Which part of the target does the binder cover? The target is the large ribosomal subunit protein bL9 from Bacillota, a protein of the bacterial ribosome, and the binder is an 88-residue helical minibinder. The binder lies over one helix of the target, the end of the strand and the short loop leading into it, and a second loop close by. The structures and binding effects described here are all computed estimates, which only experiments could confirm.

The target's sequence: MKVILLKDVKGTGKKGEVKEVAEGYARNFLIPRKMAVAATQGNMNALKDQKQREQRRKEEERKEAEALAEKLNKMKVSISMKLGKDGRTFGSITSKQISEILKKQHQMNVDKRKIQLDQPIRSLGVTKVPVKLHPEVTATLAVHVVEE

The starting binder's sequence: SLEDMSVDELIAERRRVMRETEALADEILAEAIETGDEELLEEYRDLRRFLEIIRRDPTREAAGLRDNIRSVRQAYRPGELILAEARQ

A model of the two together, with the target as the first chain:
């Protein structure tokens, strides 16, 4: 009897696999425990459709990240910074501050954890900051630090 | 092979695999009690329920007996692996 596994079953197979098993094992062990369903034509078609929808969703997520990256790549984020008496910057600019400026000035919600800033910015001028929006999509944000 | 066995041999083999799998169920219960592992206790209950269904199956035909034996053997593997994992 062919079954579609609804979850991983040690010694039988992985979630989503179609497996040939003994009829009594399927009917009296796997199916009652909701670990499998019969591999009917209807269930096979539903599995195929589910896999196709999942693929489309992943593609849409990637395209949305690419659109956001395009906007970030063209954007200028301006932040003012005070200089100390010795000409060095007073304080530093963190990923949190960049996230806040994106929200306030540009109406963009970008999680600070996606802003790949190795060290806080401590200099005037332009710093290019990577923003990882998706495993396959990274934007480059131009952060312009100017004297207050 | 199960295809080479007479009906009497299949009845004996069914009894043997049932006894082995009942012993495994008892080990799973013992481990569940000792560790307080509720997932092991649920595995025990499900395996016992399955074995009771097989025990009550009135089949005396070779095809039915072979299916019983294969079904019990296939149910044994998950139980064996879960117990081995719990003991590590």
């Amino acid at each position: 009897m062919k079954v579609i596994l609804l979850k991983d079953v040690k010694g039988t197979g992985k979630k989503g696999e179609v497996k040939e098993v003994a009829e009594g094992y399927a009917r009296n062990f796997l199916i009652p425990r909701k670990m499998a369903v019969a591999a009917t034509q209807g269930n096979m078609n539903a599995l195929k459709d589910q896999k196709q929808r999942e693929q489309r969703r992943k593609e849409e997520e990637r395209k949305e990240a690419e659109a956001l990256a395009e906007k970030l790549n063209k954007m200028k984020v301006s932040i003012s910074m005070k200089l100390g008496k010795d000409g060095r910057t007073f304080g530093s600019i963190t990923s949190k501050q960049i996230s806040e400026i994106l929200k306030k000035q540009h109406q963009m919600n970008v999680d600070k954890r996606k802003i790949q800033l190795d060290q806080p910015i401590r200099s005037l001028g332009v710093t290019k900051v990577p923003v990882k929006l998706h495993p396959e999509v990274t934007a480059t944000l131009a952060v312009h630090v100017v004297e207050e | 092979s199960l295809e080479d066995m007479s009906v009497d041999e299949l009845i004996a083999e069914r009894r043997r695999v049932m006894r082995e799998t009942e012993a495994l169920a008892d080990e799973i219960l013992a481990e569940a009690i000792e560790t307080g592992d509720e997932e092991l206790l649920e595995e025990y209950r499900d395996l016992r329920r399955f074995l009771e269904i097989i025990r009550r199956d009135p089949t005396r035909e070779a095809a039915g007996l072979r299916d019983n034996i294969r079904s019990v053997r296939q149910a044994y593997r998950p139980g064996e692996l879960i117990l081995a994992e719990a003991r590590q």

What does that surface offer? The target's helix contributes E23, G24, Y25, N28, F29, P32 and R33, with E20, V21 and A22 leading into it. V9, K10 and G11 form the neighbouring loop, and M35 lies just past the helix. The patch therefore mixes greasy and aromatic side chains with two basic ones, K10 and R33, and has open backbone near the start of the helix. In the starting model, binder helix 2 sets E43 and D46 against R33, and F50 and I53 against N28, with F50 also touching F29. Binder helix 3 brings D67, S71 and Q74 to the backbone from A22 to Y25, A75 to Y25, and L81 and E85 to K10.

P78 sits on the binder's helix 3, near the target's V9, K10, T12 and Y25 but making little contact with them. What does the substitution P78F do? Predicted affinity rises by a large margin, and the variant becomes the incumbent. F78 now rests against V9, K10, F29 and M35, and the binder's I82 gains contact with K10, while Q74 gives up its packing on A22. The likely reason is that a large aromatic side chain fills a greasy pocket that proline left mostly empty.

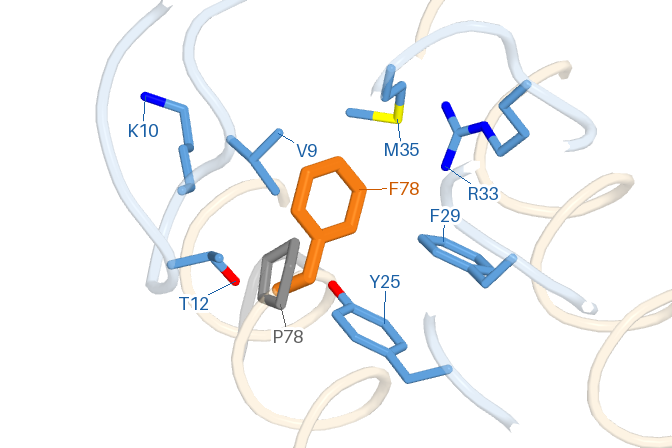
Close-up of P78F, with the old side chain in gray, the new one in orange and the target's V9, K10, T12, Y25, F29, R33 and M35 in blue. Here and below, any dashes link polar atoms that lie close in one sampled model; only those that persist from model to model count as bonds in the text.

On helix 2, the binder's I53 packs against the target's N28. Does its branching matter, if I53L is tried? The substitution is predicted to be neutral, so the incumbent keeps I53. L53 packs on N28 just as isoleucine did, probably because the two side chains are alike in size and greasiness.

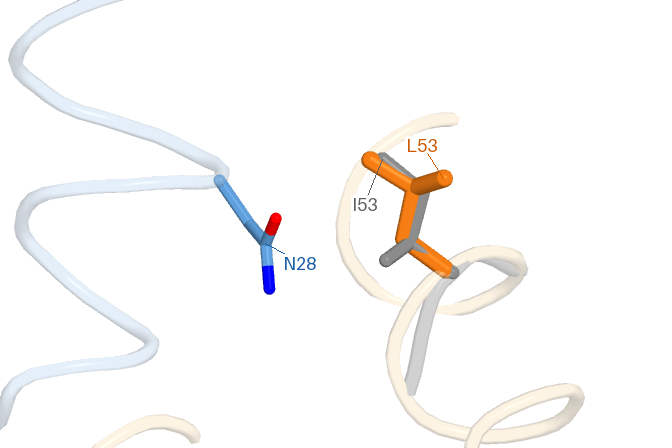
Close-up of I53L beside the target's N28.

What if two helix 2 positions change together, as D46R/F50Y? In the incumbent, D46 packs on the target's R33 and forms a salt bridge with it, while F50 packs on N28 and F29. The variant scores far below the incumbent, which stays in place. The model gives neither new side chain a dependable position, so there are no new contacts to read. An arginine facing R33 would put like charges together, which may contribute, but the pair doesn't show how much each substitution costs.

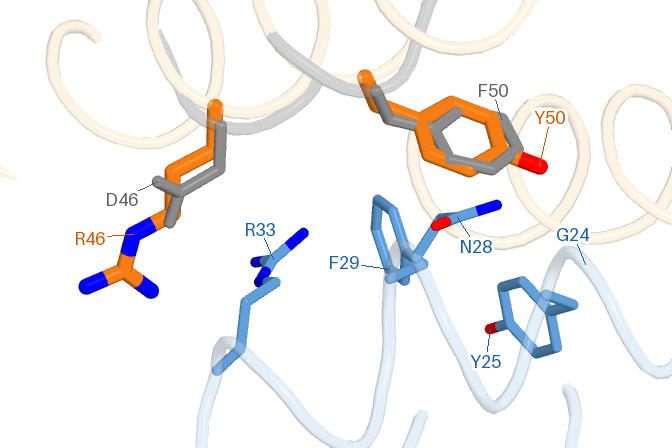
Close-up of D46R and F50Y with the target's G24, Y25, N28, F29 and R33.

Can the acid at position 46 be longer, and can a tyrosine away from the interface become a lysine? The variant is D46E/Y76K, with Y76 on helix 3 and without a steady target contact. The modelled interface improves, and this variant is the new incumbent. The contacts don't explain the gain: E46 still packs on the target's R33 but no longer shows the salt bridge, and K76 touches nothing on the target steadily. Which substitution helps is left open.

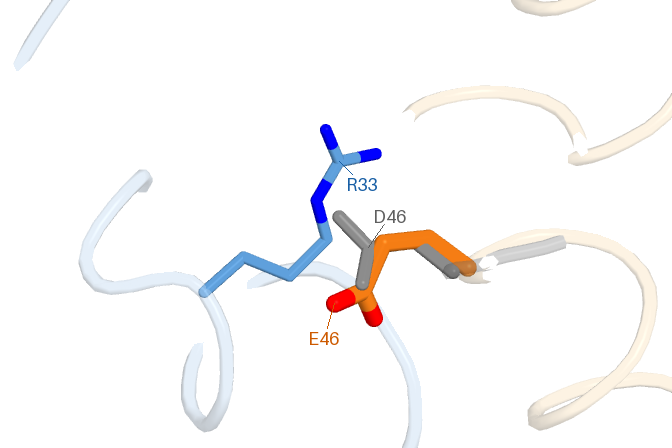
Close-up of D46E beside the target's R33.

How does the interface take a bulky aromatic at one position and a charge at another, in E46W/A75K? E46 packs on the target's R33 from helix 2, and A75 packs on Y25 from helix 3. This variant is predicted to bind much worse, and the incumbent holds. Neither new side chain is placed with confidence. Tryptophan gives up the negative charge near R33, and lysine brings a long charged chain to a spot where a small one met an aromatic ring; either could plausibly hurt, and the test can't separate them.

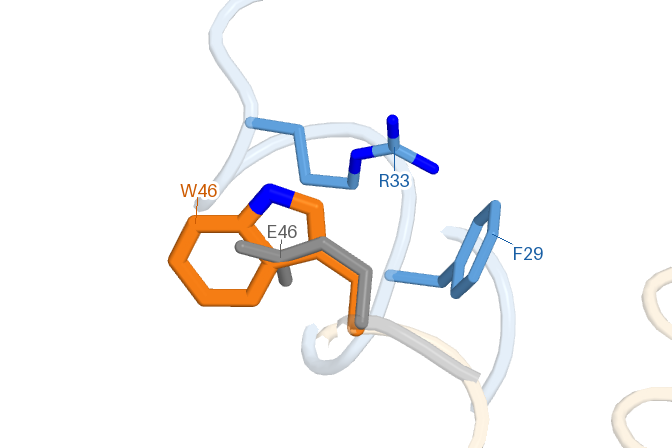
Close-up of E46W, laid onto the earlier design's pose, with the target's F29 and R33.

Could histidine stand in for both phenylalanines, as F50H/F78H? F50 packs on the target's N28 and F29, and F78 on V9, K10, F29 and M35. Predicted affinity falls steeply, so both phenylalanines stay. H50 keeps only F29. H78 also packs on F29 and gains a side-chain hydrogen bond to the backbone of K10, but loses V9 and M35, and S71 loses its bond to the backbone of G24. Histidine is smaller and more polar, which probably suits these greasy contacts less well, though the two changes aren't separated.

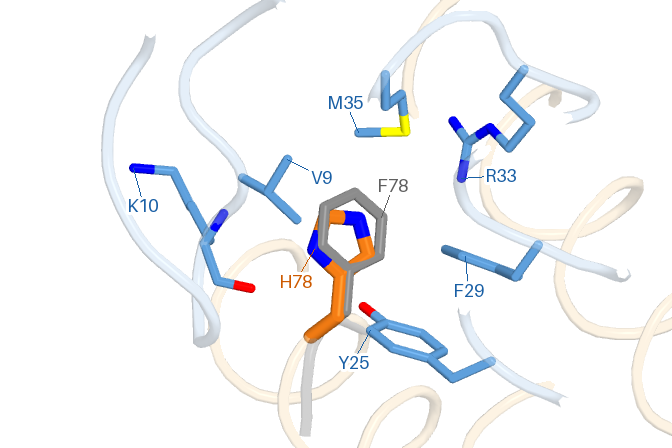
Close-up of F78H with the target's V9, K10, Y25, F29, R33 and M35.

R49, on helix 2, reaches the backbone of the target's N28 with a side-chain hydrogen bond, next to F50. What follows from R49F/F50L? The substitutions together are predicted to be strongly deleterious, and the incumbent is kept. F49 hardly meets N28 and can't replace the hydrogen bond. L50 still packs on N28 and F29, and A75 even picks up F29. The lost polar contact is one plausible cause; the smaller, non-aromatic side chain at 50 may be another.

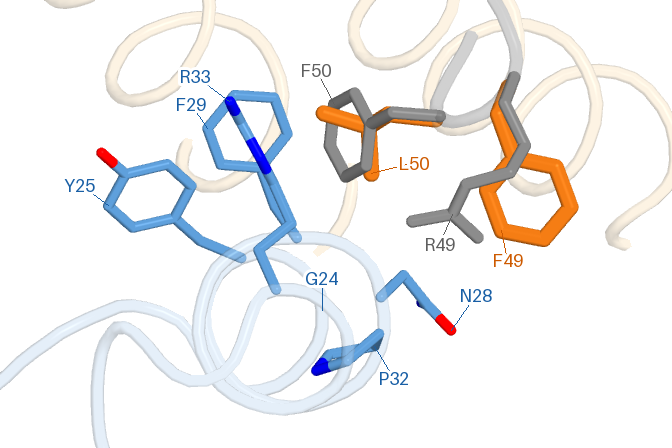
Close-up of R49F and F50L with the target's G24, Y25, N28, F29, P32 and R33.

What happens on helix 3 with S71L/L81E? S71 packs on the target's G24 and Y25 and hydrogen-bonds to their backbone, while L81 packs on K10. The variant scores far below the incumbent and is set aside. Its side chains have no trustworthy placement, so the model offers no direct explanation. Leucine can't make the serine's side-chain hydrogen bonds, which is a reasonable suspicion, but the effect of the new acid at 81 remains unknown.

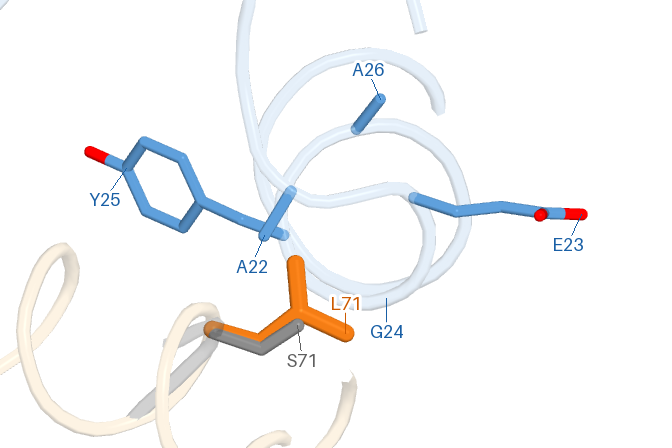
Close-up of S71L, laid onto the earlier design's pose, with the target's A22, E23, G24, Y25 and A26.

E43, on helix 2, forms a salt bridge with the target's R33. Would a large aromatic do better there, as E43W? Here the modelled interface deteriorates, and E43 remains. Yet W43 packs on F29, R33 and M35, and the binder's E42 and E46 both form salt bridges with R33. On contacts alone this looks like a gain, so they don't account for the result. Losing a negative charge beside R33 may matter more than the added packing.

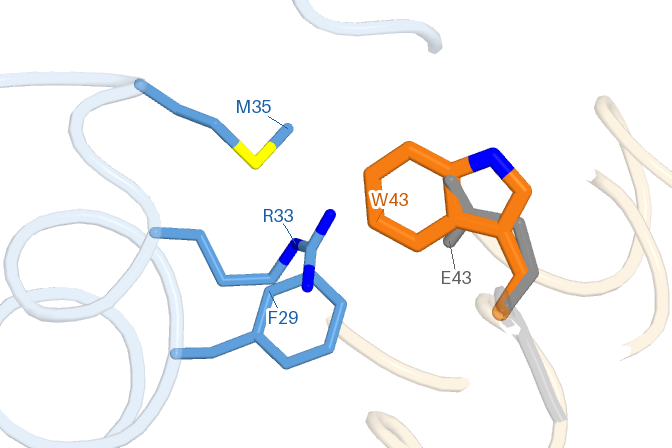
Close-up of E43W with the target's F29, R33 and M35.

D67 sits on helix 3, packing on the target's E23 and hydrogen-bonding through its side chain to the backbone of E23 and G24. What does reversing its charge do, as D67R? Binding is predicted to be far worse, and the incumbent keeps D67. R67 has only a faint contact with E23, and Q74's renewed packing on A22 doesn't make up for it. Since this substitution stands alone, the loss belongs to it, most likely through the missing backbone hydrogen bonds.

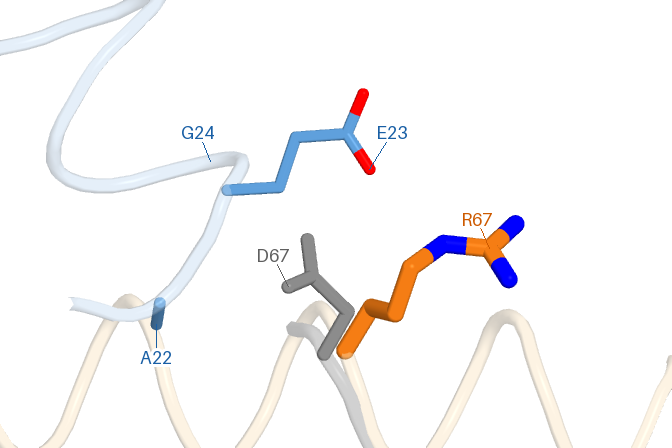
Close-up of D67R with the target's A22, E23 and G24.

Is any greasy side chain enough at position 78, if A75T/F78L is tried? A75 packs on the target's Y25, and F78 on V9, K10, F29 and M35. The answer is a large predicted drop, and neither substitution is carried forward. T75 holds Y25 and adds F29; L78 keeps V9, K10 and F29 but loses M35, and I82 lets go of K10. Leucine's smaller, non-aromatic side chain may fill the pocket less well, though threonine could share the blame.

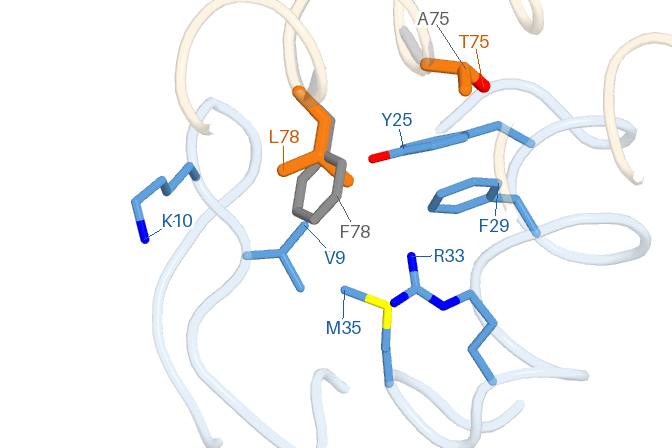
Close-up of A75T and F78L with the target's V9, K10, Y25, F29, R33 and M35.

And a polar side chain at 78, combined with a reversed charge near K10, as F78Q/E85R? E85, on helix 3, forms a salt bridge with the target's K10. The pair is predicted to be severely deleterious, leaving the incumbent unchanged. Q78 packs on K10 and F29 and hydrogen-bonds to Y25, but loses V9 and M35. R85 sets a positive charge close to the positive K10. Repulsion there and poorer greasy packing at 78 both fit the fall, in unknown shares.

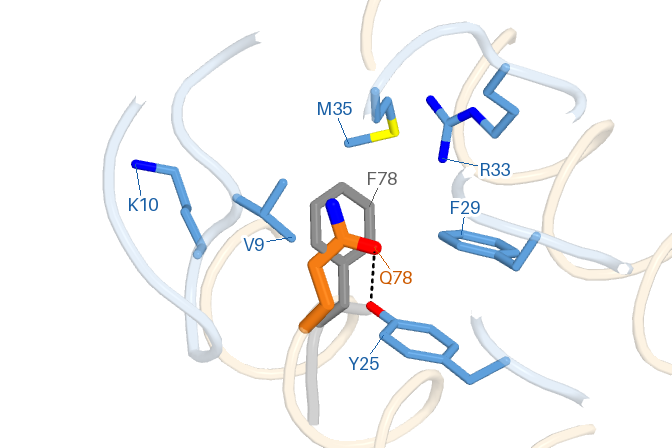
Close-up of F78Q with the target's V9, K10, Y25, F29, R33 and M35.

Can the aromatic be moved along helix 3, from 78 to 82, as F78A/I82F? I82 packs on the target's K10. Predicted affinity drops heavily, and the incumbent stands. A78 has only slight contact with K10 and Y25, while F82 meets K10 alone, as isoleucine did. The new ring doesn't recover V9, F29 or M35, so the emptied pocket is the likeliest problem.

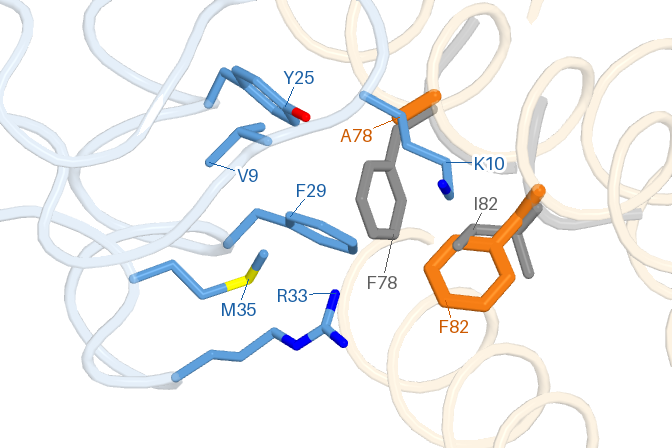
Close-up of F78A and I82F with the target's V9, K10, Y25, F29, R33 and M35.

What if the neighbours on helix 2 are both trimmed, as R49Q/F50A? R49 hydrogen-bonds to the backbone of the target's N28, and F50 packs on N28 and F29. The variant scores well below the incumbent, which survives. No reliable contacts can be read for Q49 or A50. Alanine removes most of the greasy surface facing F29, a probable cost, but glutamine's part can't be told.

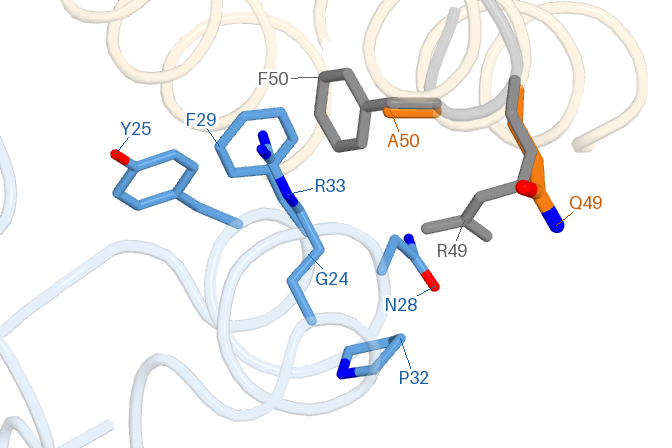
Close-up of R49Q and F50A with the target's G24, Y25, N28, F29, P32 and R33.

L41 lies on helix 2 without a steady target contact. Does L41I register at all? The predicted effect is neutral, and L41 is kept. I41 has no steady contact either, which fits a swap between similar greasy side chains away from the interface.

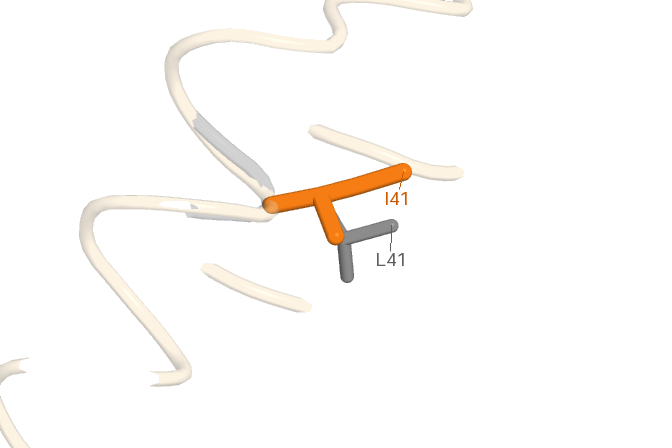
Close-up of L41I, with no target residue near enough to be drawn.

Does the acid opposite the target's K10 need its full length, or will E85D serve? The two score about level, so E85 stays in the incumbent. D85 keeps the salt bridge with K10 and also packs on it. The shared negative charge probably explains why the shorter side chain does as well.

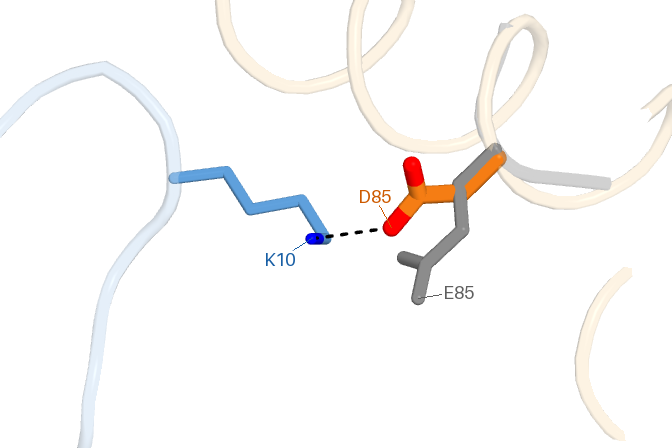
Close-up of E85D beside the target's K10.

Which design comes out best overall? It is the incumbent carrying P78F, D46E and Y76K, and it is predicted to bind far better than the starting design.

The best design's sequence: SLEDMSVDELIAERRRVMRETEALADEILAEAIETGDEELLEEYRELRRFLEIIRRDPTREAAGLRDNIRSVRQAKRFGELILAEARQ

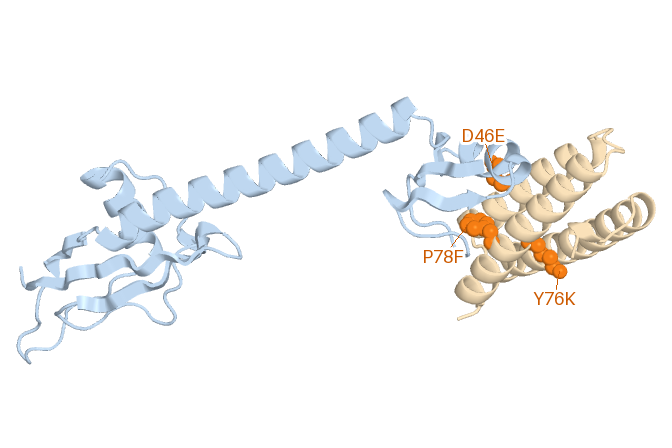
The whole final complex, with the target in pale blue, the binder in pale orange and the side chains that differ from the start shown as orange spheres.

What, then, does this target want from a binder? The predictions favor a large aromatic at 78, set among V9, K10, F29 and M35. Phenylalanine clearly beats proline there, and histidine, leucine, glutamine and alanine all appear in losing variants, though always with a second substitution. Phenylalanine at 50, against N28 and F29, looks similarly valuable, with the same caution, since every replacement came in a pair.

Around the basic residues, the predictions favor acids: E43 and an acid at 46 near R33, and either acid at 85 near K10. Tryptophan at 43 is unfavorable by itself, despite its extra packing. Where the target's helix begins, D67 should keep its side-chain hydrogen bonds to the backbone, and S71 probably should too. R49 may do a similar job at N28. Position 53 accepts isoleucine or leucine equally.

What is best avoided is positive charge facing K10 or R33, the loss of side chains that bond to the backbone, and small or polar replacements in the greasy pocket. New contacts alone are no guarantee of a better prediction.